Biochemist: The target is a lipid/polyisoprenoid-binding YceI-like domain-containing protein from Rugosibacter.

Target sequence: MGRFFIFILCMLLNTETWAAVYGPLVIERSSIRFVSKQMGVSVEGGFRRFTGQLNFDPVHPEAARARIDVELASVDAGSTEANDEVVGKDWFFVRQFPTARFDIRHVKALGNGQFEMQGALTIKNVTQDMVTKASFHQEAGLGIFAGGFTLKRLAFGIGEGAWGDPSTVADEVKVNFVLAAKPSIAKSNP

Starting minibinder: DDELEALLSALAELEAEAQEVEAAIRSGSGSSEETRKELQKLRRKLHVADHVIQNALRKRRRRRRR

Predicted complex (target, then binder):
């Protein structure tokens, strides 16, 4: 039995934690939802299809990068009629602008698994700077990012013309996301 | 129920808009174009209200299936 077996076992059990860099999204465990007030009534919607390219290392969170692309034609705005309307020319105009994109440029750790993220949101031909807060935790081997922000739809030209009256459909839209990401196996640089 | 309160608020807004249209028609002081604009605004609010009602009915069907 010797001290060598105990030494070898301790060396094998003393595996360095994998430097988990979270990358590929697990769409089935992820959601992007929004709340729109329509004549004062909150109507919740969401997007069924989106992709993401994440690079998040919990050891170096300030170096995080992310790009989320949302397929706007995948919208569920609460009814078939609403879906047909919001993909149309006065709203998203998905025939010409099929994708919304959020690019994260800067991340600041706030402590306790909380982060402030600065990025750019592009919808149609308009790009706006956005600041959002998100939590991160590990769950069942996944990295879970949860947060939200508020946008003003008219600034992106969403619901133009006769829909520009914010008393009918509010200008502010609340967005909430949960993004589940798989770890990729990567060694930290020394 | 926050949902019921919100639906009552939407109903109140429709009533207010219909009253604006009625006043425009009864006064006869508005132009034909002003009356047309008020009718178009009411029509649009009715369209949104229909969507809100359909959404509420869809949510109630989901609750029954659970």
């Amino acid at each position: 039995m010797g001290r060598f077996f105990i030494f070898i076992l301790c060396m094998l059990l003393n595996t360095e934690t994998w430097a988990a860099v979270y990358g590929p999204l697990v769409i089935e465990r992820s959601s992007i939802r929004f709340v729109s007030k329509q004549m004062g009534v909150s109507v919740e919607g969401g997007f069924r299809r989106f992709t993401g390219q994440l690079n998040f290392d919990p050891v170096h969170p300030e170096a995080a990068r992310a790009r989320i692309d949302v397929e706007l034609a995948s919208v569920d705005a609460g009814s078939t009629e609403a879906n047909d309307e919001v993909v149309g020319k006065d709203w998203f105009f998905v025939r010409q602008f099929p994708t919304a994109r959020f690019d994260i440029r800067h991340v600041k750790a706030l402590g306790n698994g909380q982060f402030e993220m600065q990025g750019a949101l592009t919808i149609k031909n308009v790009t706006q700077d956005m600041v959002t807060k998100a939590s991160f935790h590990q769950e069942a081997g996944l990295g879970i990012f949860a947060g939200g922000f508020t946008l003003k739809r008219l600034a992106f030209g969403i619901g133009e013309g006769a829909w520009g009256d914010p008393s009918t459909v509010a200008d502010e839209v609340k967005v909430n996301f949960v993004l589940a990401a798989k770890p990729s196996i990567a060694k930290s640089n020394p | 129920d926050d949902e019921l309160e919100a639906l009552l608020s939407a109903l109140a807004e429709l009533e207010a808009e219909a009253q604006e249209v009625e006043a425009a028609i009864r006064s006869g002081s508005g132009s034909s174009e002003e009356t047309r604009k008020e009718l178009q605004k009411l029509r649009r609010k009715l369209h949104v209200a229909d969507h809100v009602i359909q959404n509420a009915l869809r949510k109630r069907r989901r609750r029954r299936r659970r």

Structural biologist: None of these binders has been made or tested; the structures and binding effects are all predictions.

Biochemist: Give me a call on R44K in the binder: keep, cut, or indifferent?

Structural biologist: Indifferent; predicted binding is flat. On the binder's second helix, lysine rests against the target's Ala162 and Trp163 just as arginine does, offering a similar long, positive side chain. The starting design remains our reference.

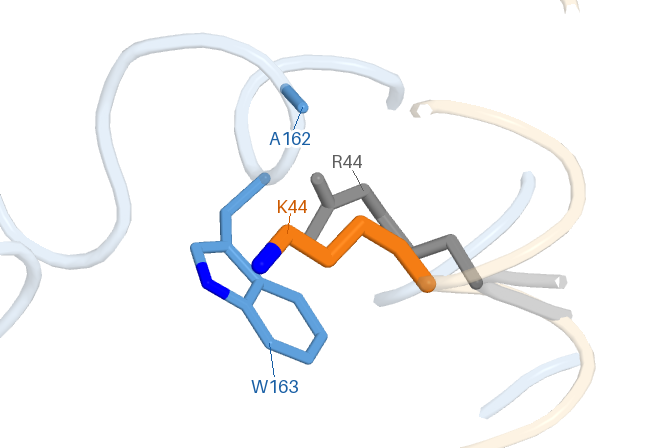
R44K beside target Ala162 and Trp163, with the old side chain gray, the new one orange and target residues blue. Here and below, any dashes link polar atoms that lie close in one sampled model; a bond that most other predictions lack is treated as absent in the text.

Biochemist: Is the R44N variant a weaker or stronger partner for the target?

Structural biologist: Neither, the prediction suggests. The shorter asparagine keeps target Trp163 but loses Ala162. Possibly compensating, binder Gln40 picks up Ala162, and binder Lys45 gains a salt bridge to target Asp165 and a hydrogen bond to Thr168. The reference stays.

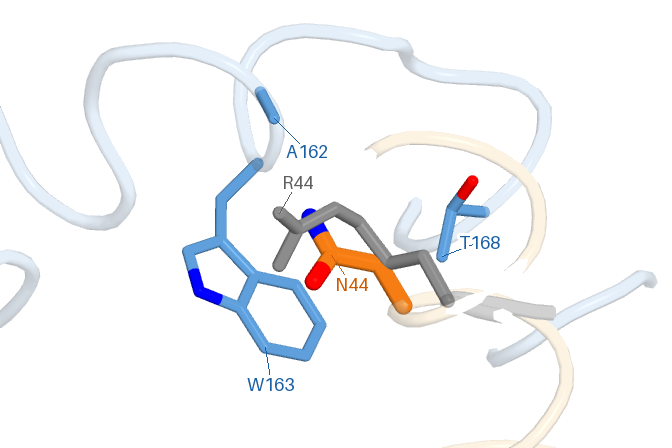
R44N with target Ala162, Trp163 and Thr168.

Biochemist: Your verdict on A10V+L14F+K45E: a help, a hindrance, or neither?

Structural biologist: Neither, as modelled. On the binder's first helix, Val10 meets the target's loop residue Met39 more fully than alanine, while Phe14 only grazes it where leucine sat snugly. Binder position 45 touches Met39 with either charge. Binder His51 loses its hydrogen bond to target Ser79. Gains and losses may cancel, and nothing carries forward.

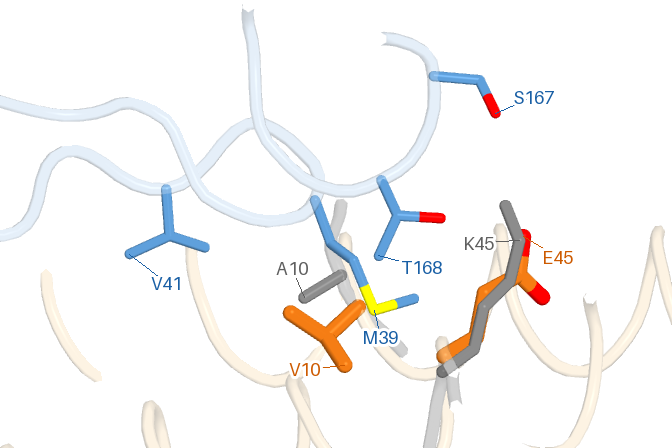
K45E and A10V with target Met39, Val41, Ser167 and Thr168.

Biochemist: Is A6L+E13L+V52M worse at binding the target than the reference?

Structural biologist: Yes, it is predicted to be worse. In the reference, binder Ala6 and Val52 lie against Val41 on a target strand, and binder Glu13 against Met39. The variant has no reliable bound arrangement, so I cannot describe new contacts or blame any one mutation.

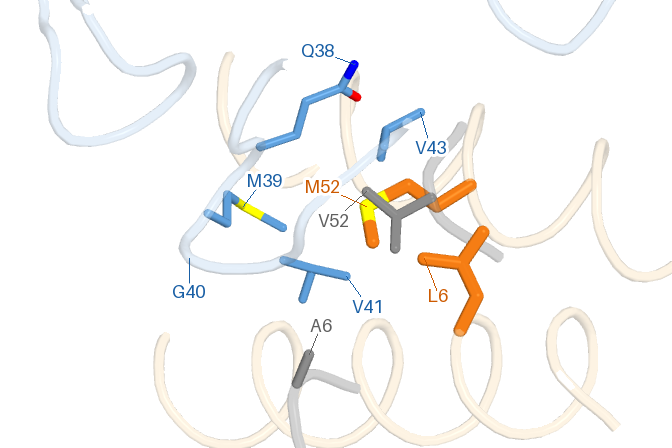
V52M and A6L near target Gln38, Met39 and Val41.

Biochemist: Explain what H47F does to binding.

Structural biologist: It enhances predicted binding. Histidine leans on target Trp163, whereas phenylalanine lies against Glu81 and Glu85 on a target helix. Glutamates have nonpolar carbons behind their charged tips, and the ring plausibly covers those well. Binder Ala10 also settles against target Met39. This becomes the reference.

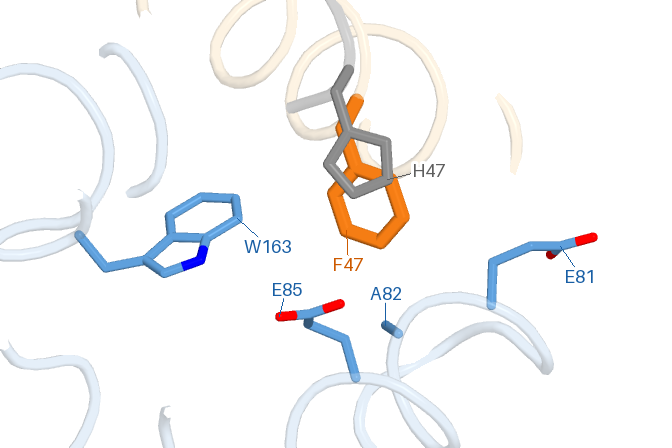
H47F among target Glu81, Ala82, Glu85 and Trp163.

Biochemist: Keep, cut, or indifferent on F47P?

Structural biologist: Cut; predicted binding worsens. The ring lying on target Glu81 and Glu85 is gone, and no trustworthy placement of the binder emerges. Proline lacks the backbone hydrogen that a helix needs, so it probably disturbs the second helix too.

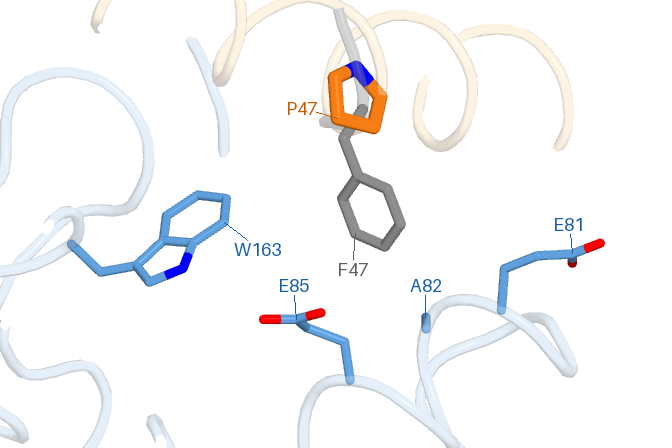
F47P with target Glu81, Ala82, Glu85 and Trp163.

Biochemist: Does K41E+R44K+V52L make a weaker or stronger partner?

Structural biologist: Stronger, going by the prediction. Binder Leu52 keeps valine's contact with target Val41 and also reaches Gln38. Binder Lys44 retains target Ala162 and Trp163, adding a hydrogen bond to the Ala162 backbone and a contact with Thr168. Binder His51 swaps a hydrogen bond to the target's Ala77 backbone for one to Gln38.

Binder Glu41 looks like a cost, replacing a salt bridge to target Asp165 with like charges side by side. R44K alone was neutral earlier, which makes Leu52 a tempting explanation, but no variant isolates it. All three enter the reference.

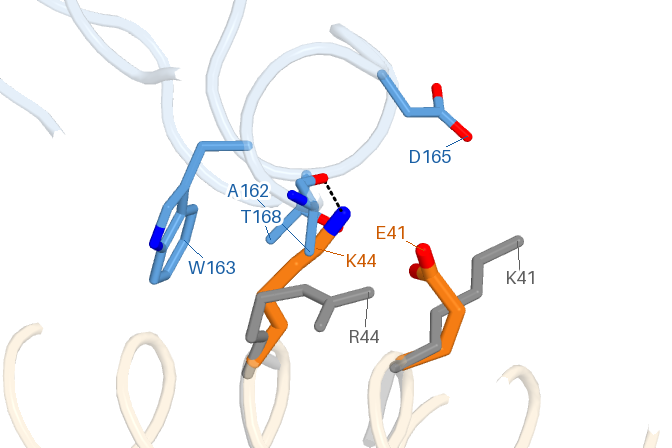
R44K and K41E with target Ala162, Trp163, Asp165 and Thr168.

Biochemist: Is A6Q+K44R+F47A a help, a hindrance, or neither?

Structural biologist: A predicted hindrance. Binder Gln6 touches target Val41 as alanine does. Binder Arg44 keeps target Ala162 and Trp163 but gives up the backbone hydrogen bond and Thr168. Binder Ala47 has no lasting contact, where phenylalanine now spans target Glu81, Glu85 and Trp163. I suspect the missing ring, though the mutations come together.

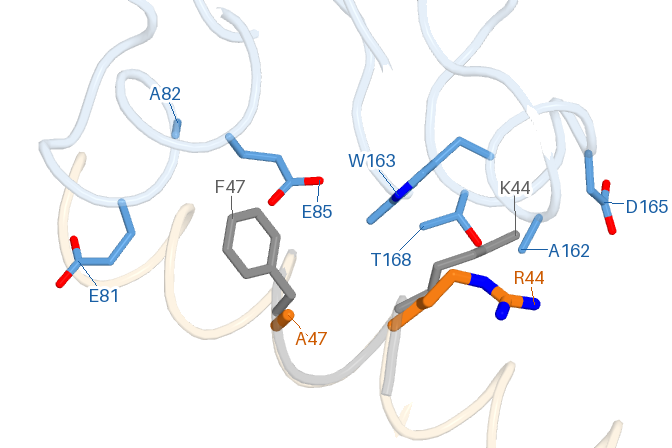
K44R and F47A near target Glu81, Glu85, Ala162 and Trp163.

Biochemist: Does E41I bind worse than the reference?

Structural biologist: No, it is computed to bind better. Isoleucine rests against the target's loop residue Asp165 without glutamate's negative charge, so relief of repulsion is a likely reason. Binder Lys45 gains a hydrogen bond to target Ser167 and binder Leu14 regains Met39, although binder Lys44 loses its hydrogen bond to Ala162. Ile41 joins the reference.

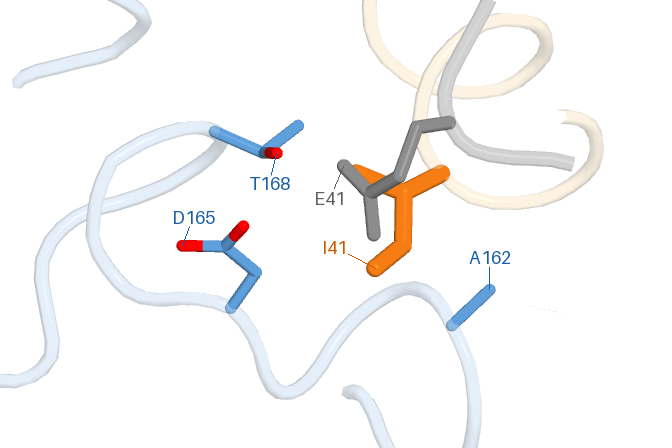
E41I beside target Ala162, Asp165 and Thr168.

Biochemist: What does R64A do to binding?

Structural biologist: It leaves predicted binding unchanged. Near the end of the binder's second helix, neither arginine nor alanine holds on to the target, so there is little to gain or lose. Arg64 stays.

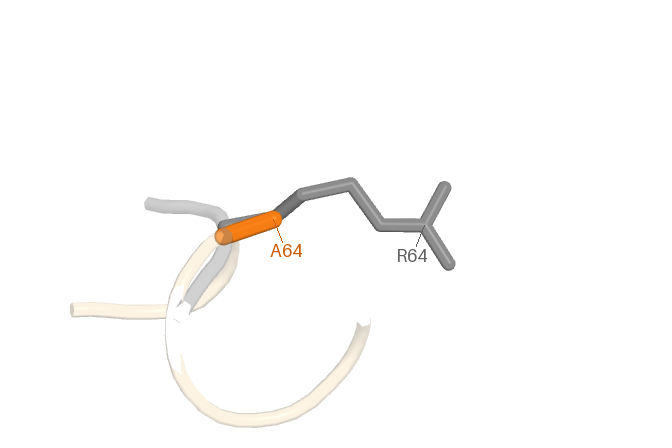
R64A, with no target residue close enough to draw.

Biochemist: Your call on F47Y: keep, cut, or indifferent?

Structural biologist: Cut; modelled binding worsens. Tyrosine hydrogen-bonds to the target's Glu81 backbone and keeps Trp163, but loses phenylalanine's close fit against Glu81, Ala82 and Glu85. Binder His51 also loses its hydrogen bonds to target Gln38 and Ser79. Accommodating the hydroxyl seems to shift the ring at its neighbor's expense.

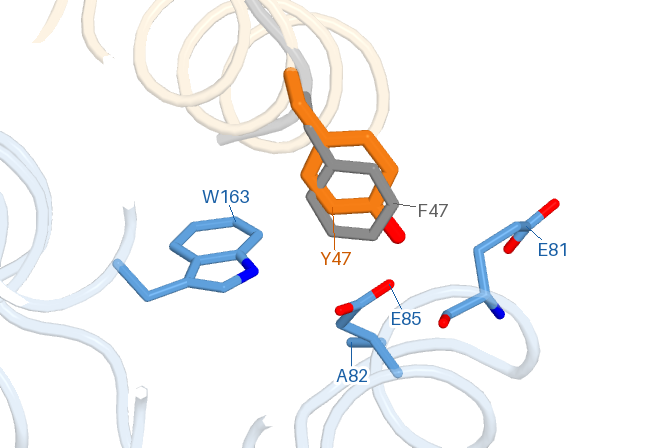
F47Y among target Glu81, Ala82, Glu85 and Trp163.

Biochemist: Is the A10W variant a weaker or stronger partner?

Structural biologist: Weaker, it appears from the prediction. Tryptophan keeps alanine's contact with target Met39 and adds Val41, while binder Asn55 stops resting on target Gly78. The bulk might nudge the binder out of position, but the contacts do not clearly explain the loss.

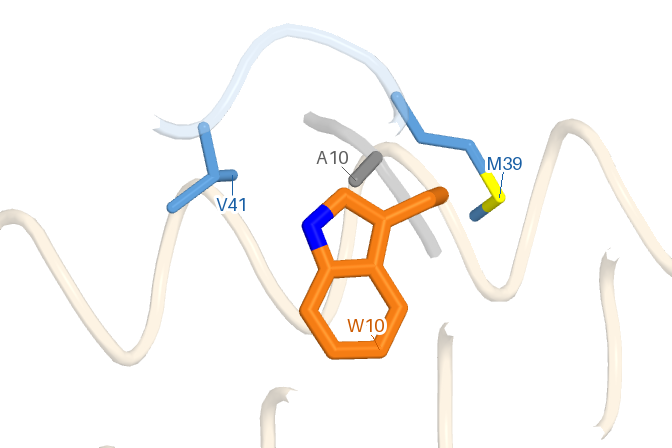
A10W against target Met39 and Val41.

Biochemist: What is your verdict on K44Y+F47W+R58H?

Structural biologist: A large hindrance, as predicted. Binder Tyr44 and Trp47 touch the same target residues as their predecessors. His58, however, loses arginine's salt bridge to Asp76 and its contact with Gly78, both in a target loop; histidine is shorter and mostly uncharged. Binder His51 also loses target Gln38 and Gly78. The broken bridge and crowding by bigger rings could both contribute.

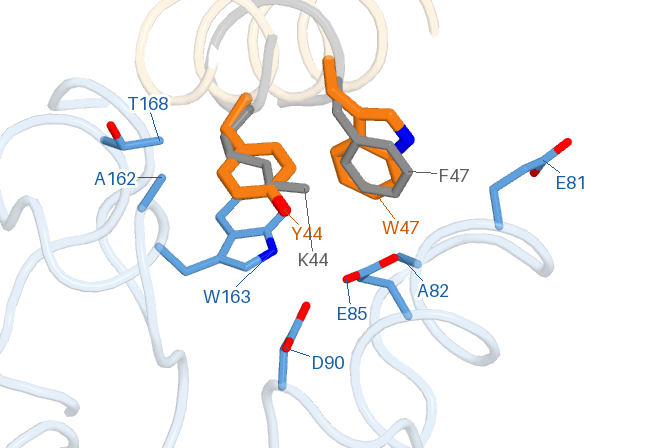
F47W and K44Y near target Glu81, Glu85, Ala162 and Trp163.

Biochemist: Is F47K worse at binding than the reference?

Structural biologist: Yes, it is expected to be worse. Lysine forms a salt bridge with target Glu85 and keeps Trp163, but no longer covers Glu81 or Ala82. As with tyrosine, binder His51 loses its hydrogen bonds to target Gln38 and Ser79. Shape apparently matters more than complementary charge on this acidic patch.

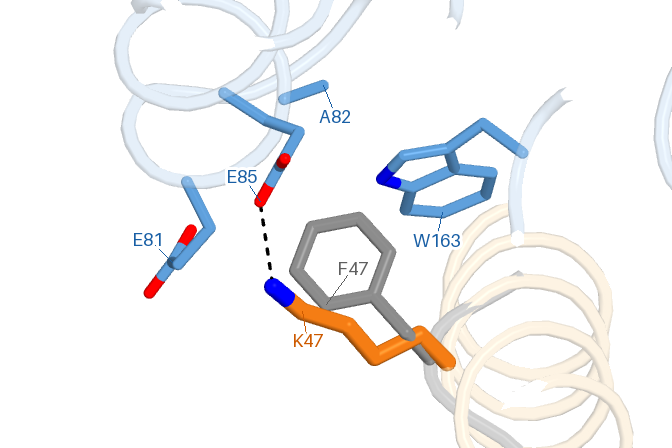
F47K among target Glu81, Ala82, Glu85 and Trp163.

Biochemist: Explain the effect of N55V on binding.

Structural biologist: Predicted binding is essentially unchanged. Valine still sits on target Gly78 but cannot make asparagine's hydrogen bond to its backbone. Binder Arg58 forms one to that backbone instead, which may make up the difference. The reference keeps Asn55.

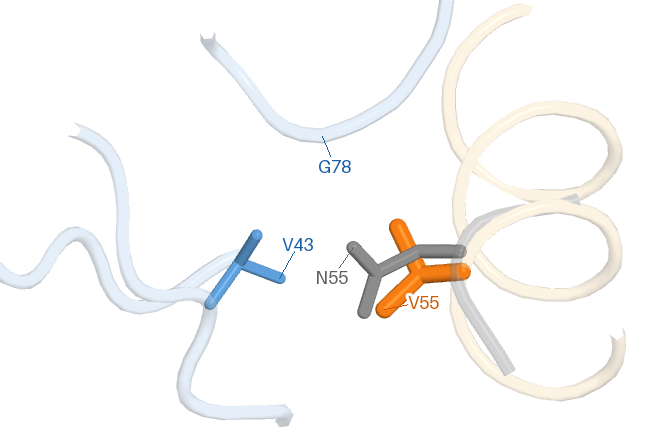
N55V near target Val43 and Gly78.

Biochemist: Give me a call on L52R.

Structural biologist: Cut; computed binding worsens. Arginine touches target Val41 as leucine does, but binder Ala10 loses target Met39. A charged group probably suits this nonpolar spot poorly, though the contacts say little more.

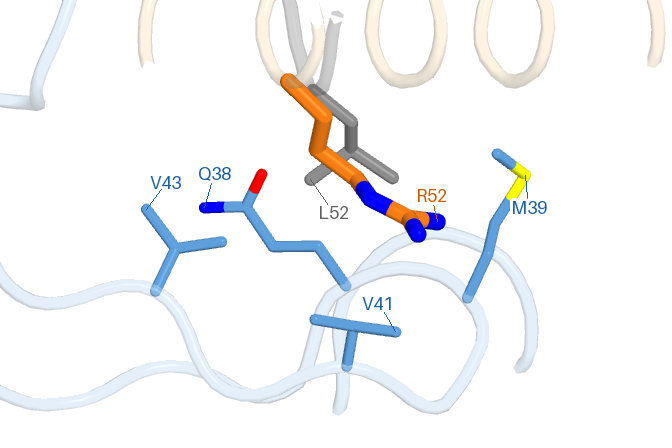
L52R with target Gln38, Met39, Val41 and Val43.

Biochemist: Is A6D+K37R+V48T a weaker or stronger partner?

Structural biologist: Stronger, according to the prediction. Binder position 6 only brushes target Val41 before and after, and position 37 has no persistent contact either way. Binder Thr48, valine's size but more polar, keeps target Met39 while losing Gln38 and Trp163. Binder Leu52 regains target Gln38, and binder Phe47 loses Ala82. These contacts do not account for the gain, and no single mutation can take credit. All three carry forward.

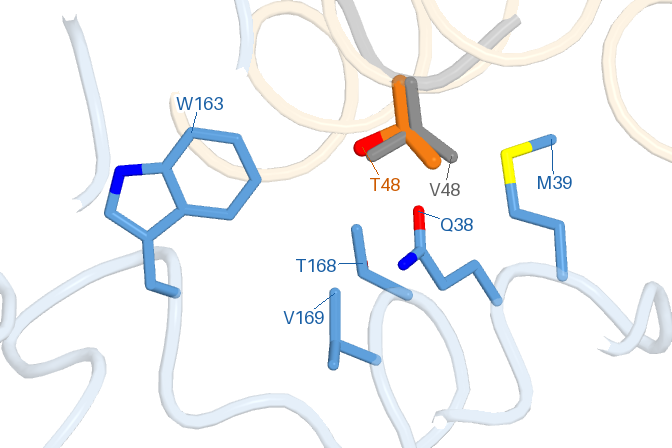
V48T with target Gln38, Met39, Trp163 and Thr168.

Biochemist: Which design is best overall?

Structural biologist: That latest one, A6D+K37R+K41I+R44K+H47F+V48T+V52L relative to the start. It is predicted to bind far better than the starting design, with a confidently modelled interface.

Final sequence: DDELEDLLSALAELEAEAQEVEAAIRSGSGSSEETRRELQILRKKLFTADHLIQNALRKRRRRRRR

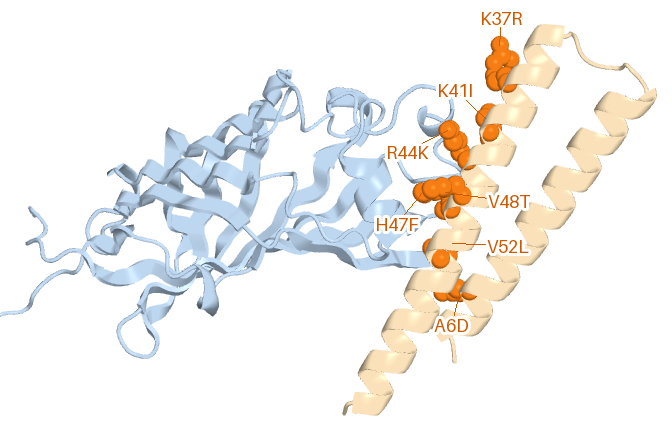
The final complex, with the target pale blue, the binder pale orange and side chains that differ from the start as orange spheres.

Biochemist: So what does this target want from a binder?

Structural biologist: The predictions favor an interface carried mainly by the binder's second helix. The clearest preference is phenylalanine at 47, lying across target Glu81, Glu85 and Trp163. It beats histidine, tyrosine, lysine and proline in direct comparisons, and combinations containing alanine or tryptophan there also fare worse.

Beside target Asp165, binder position 41 favors isoleucine over a negative charge. Position 44, against target Ala162 and Trp163, is more forgiving: arginine, lysine and asparagine fare alike in the starting design.

Around target Met39 and Val41, the predictions favor modest, uncharged side chains: binder Ala10, Leu14, Thr48 and Leu52. Avoid tryptophan at 10 and arginine at 52.

The best design also keeps polar anchors: binder His51 to target Gln38 and Ser79, binder Lys45 to Ser167, and binder Arg58 to Asp76. None is mutated alone, so their importance is inferred, while the hydrogen bond from binder Asn55 looks replaceable. Above all, avoid trading a well-fitting side chain for a new hydrogen bond or salt bridge that unsettles its neighbors.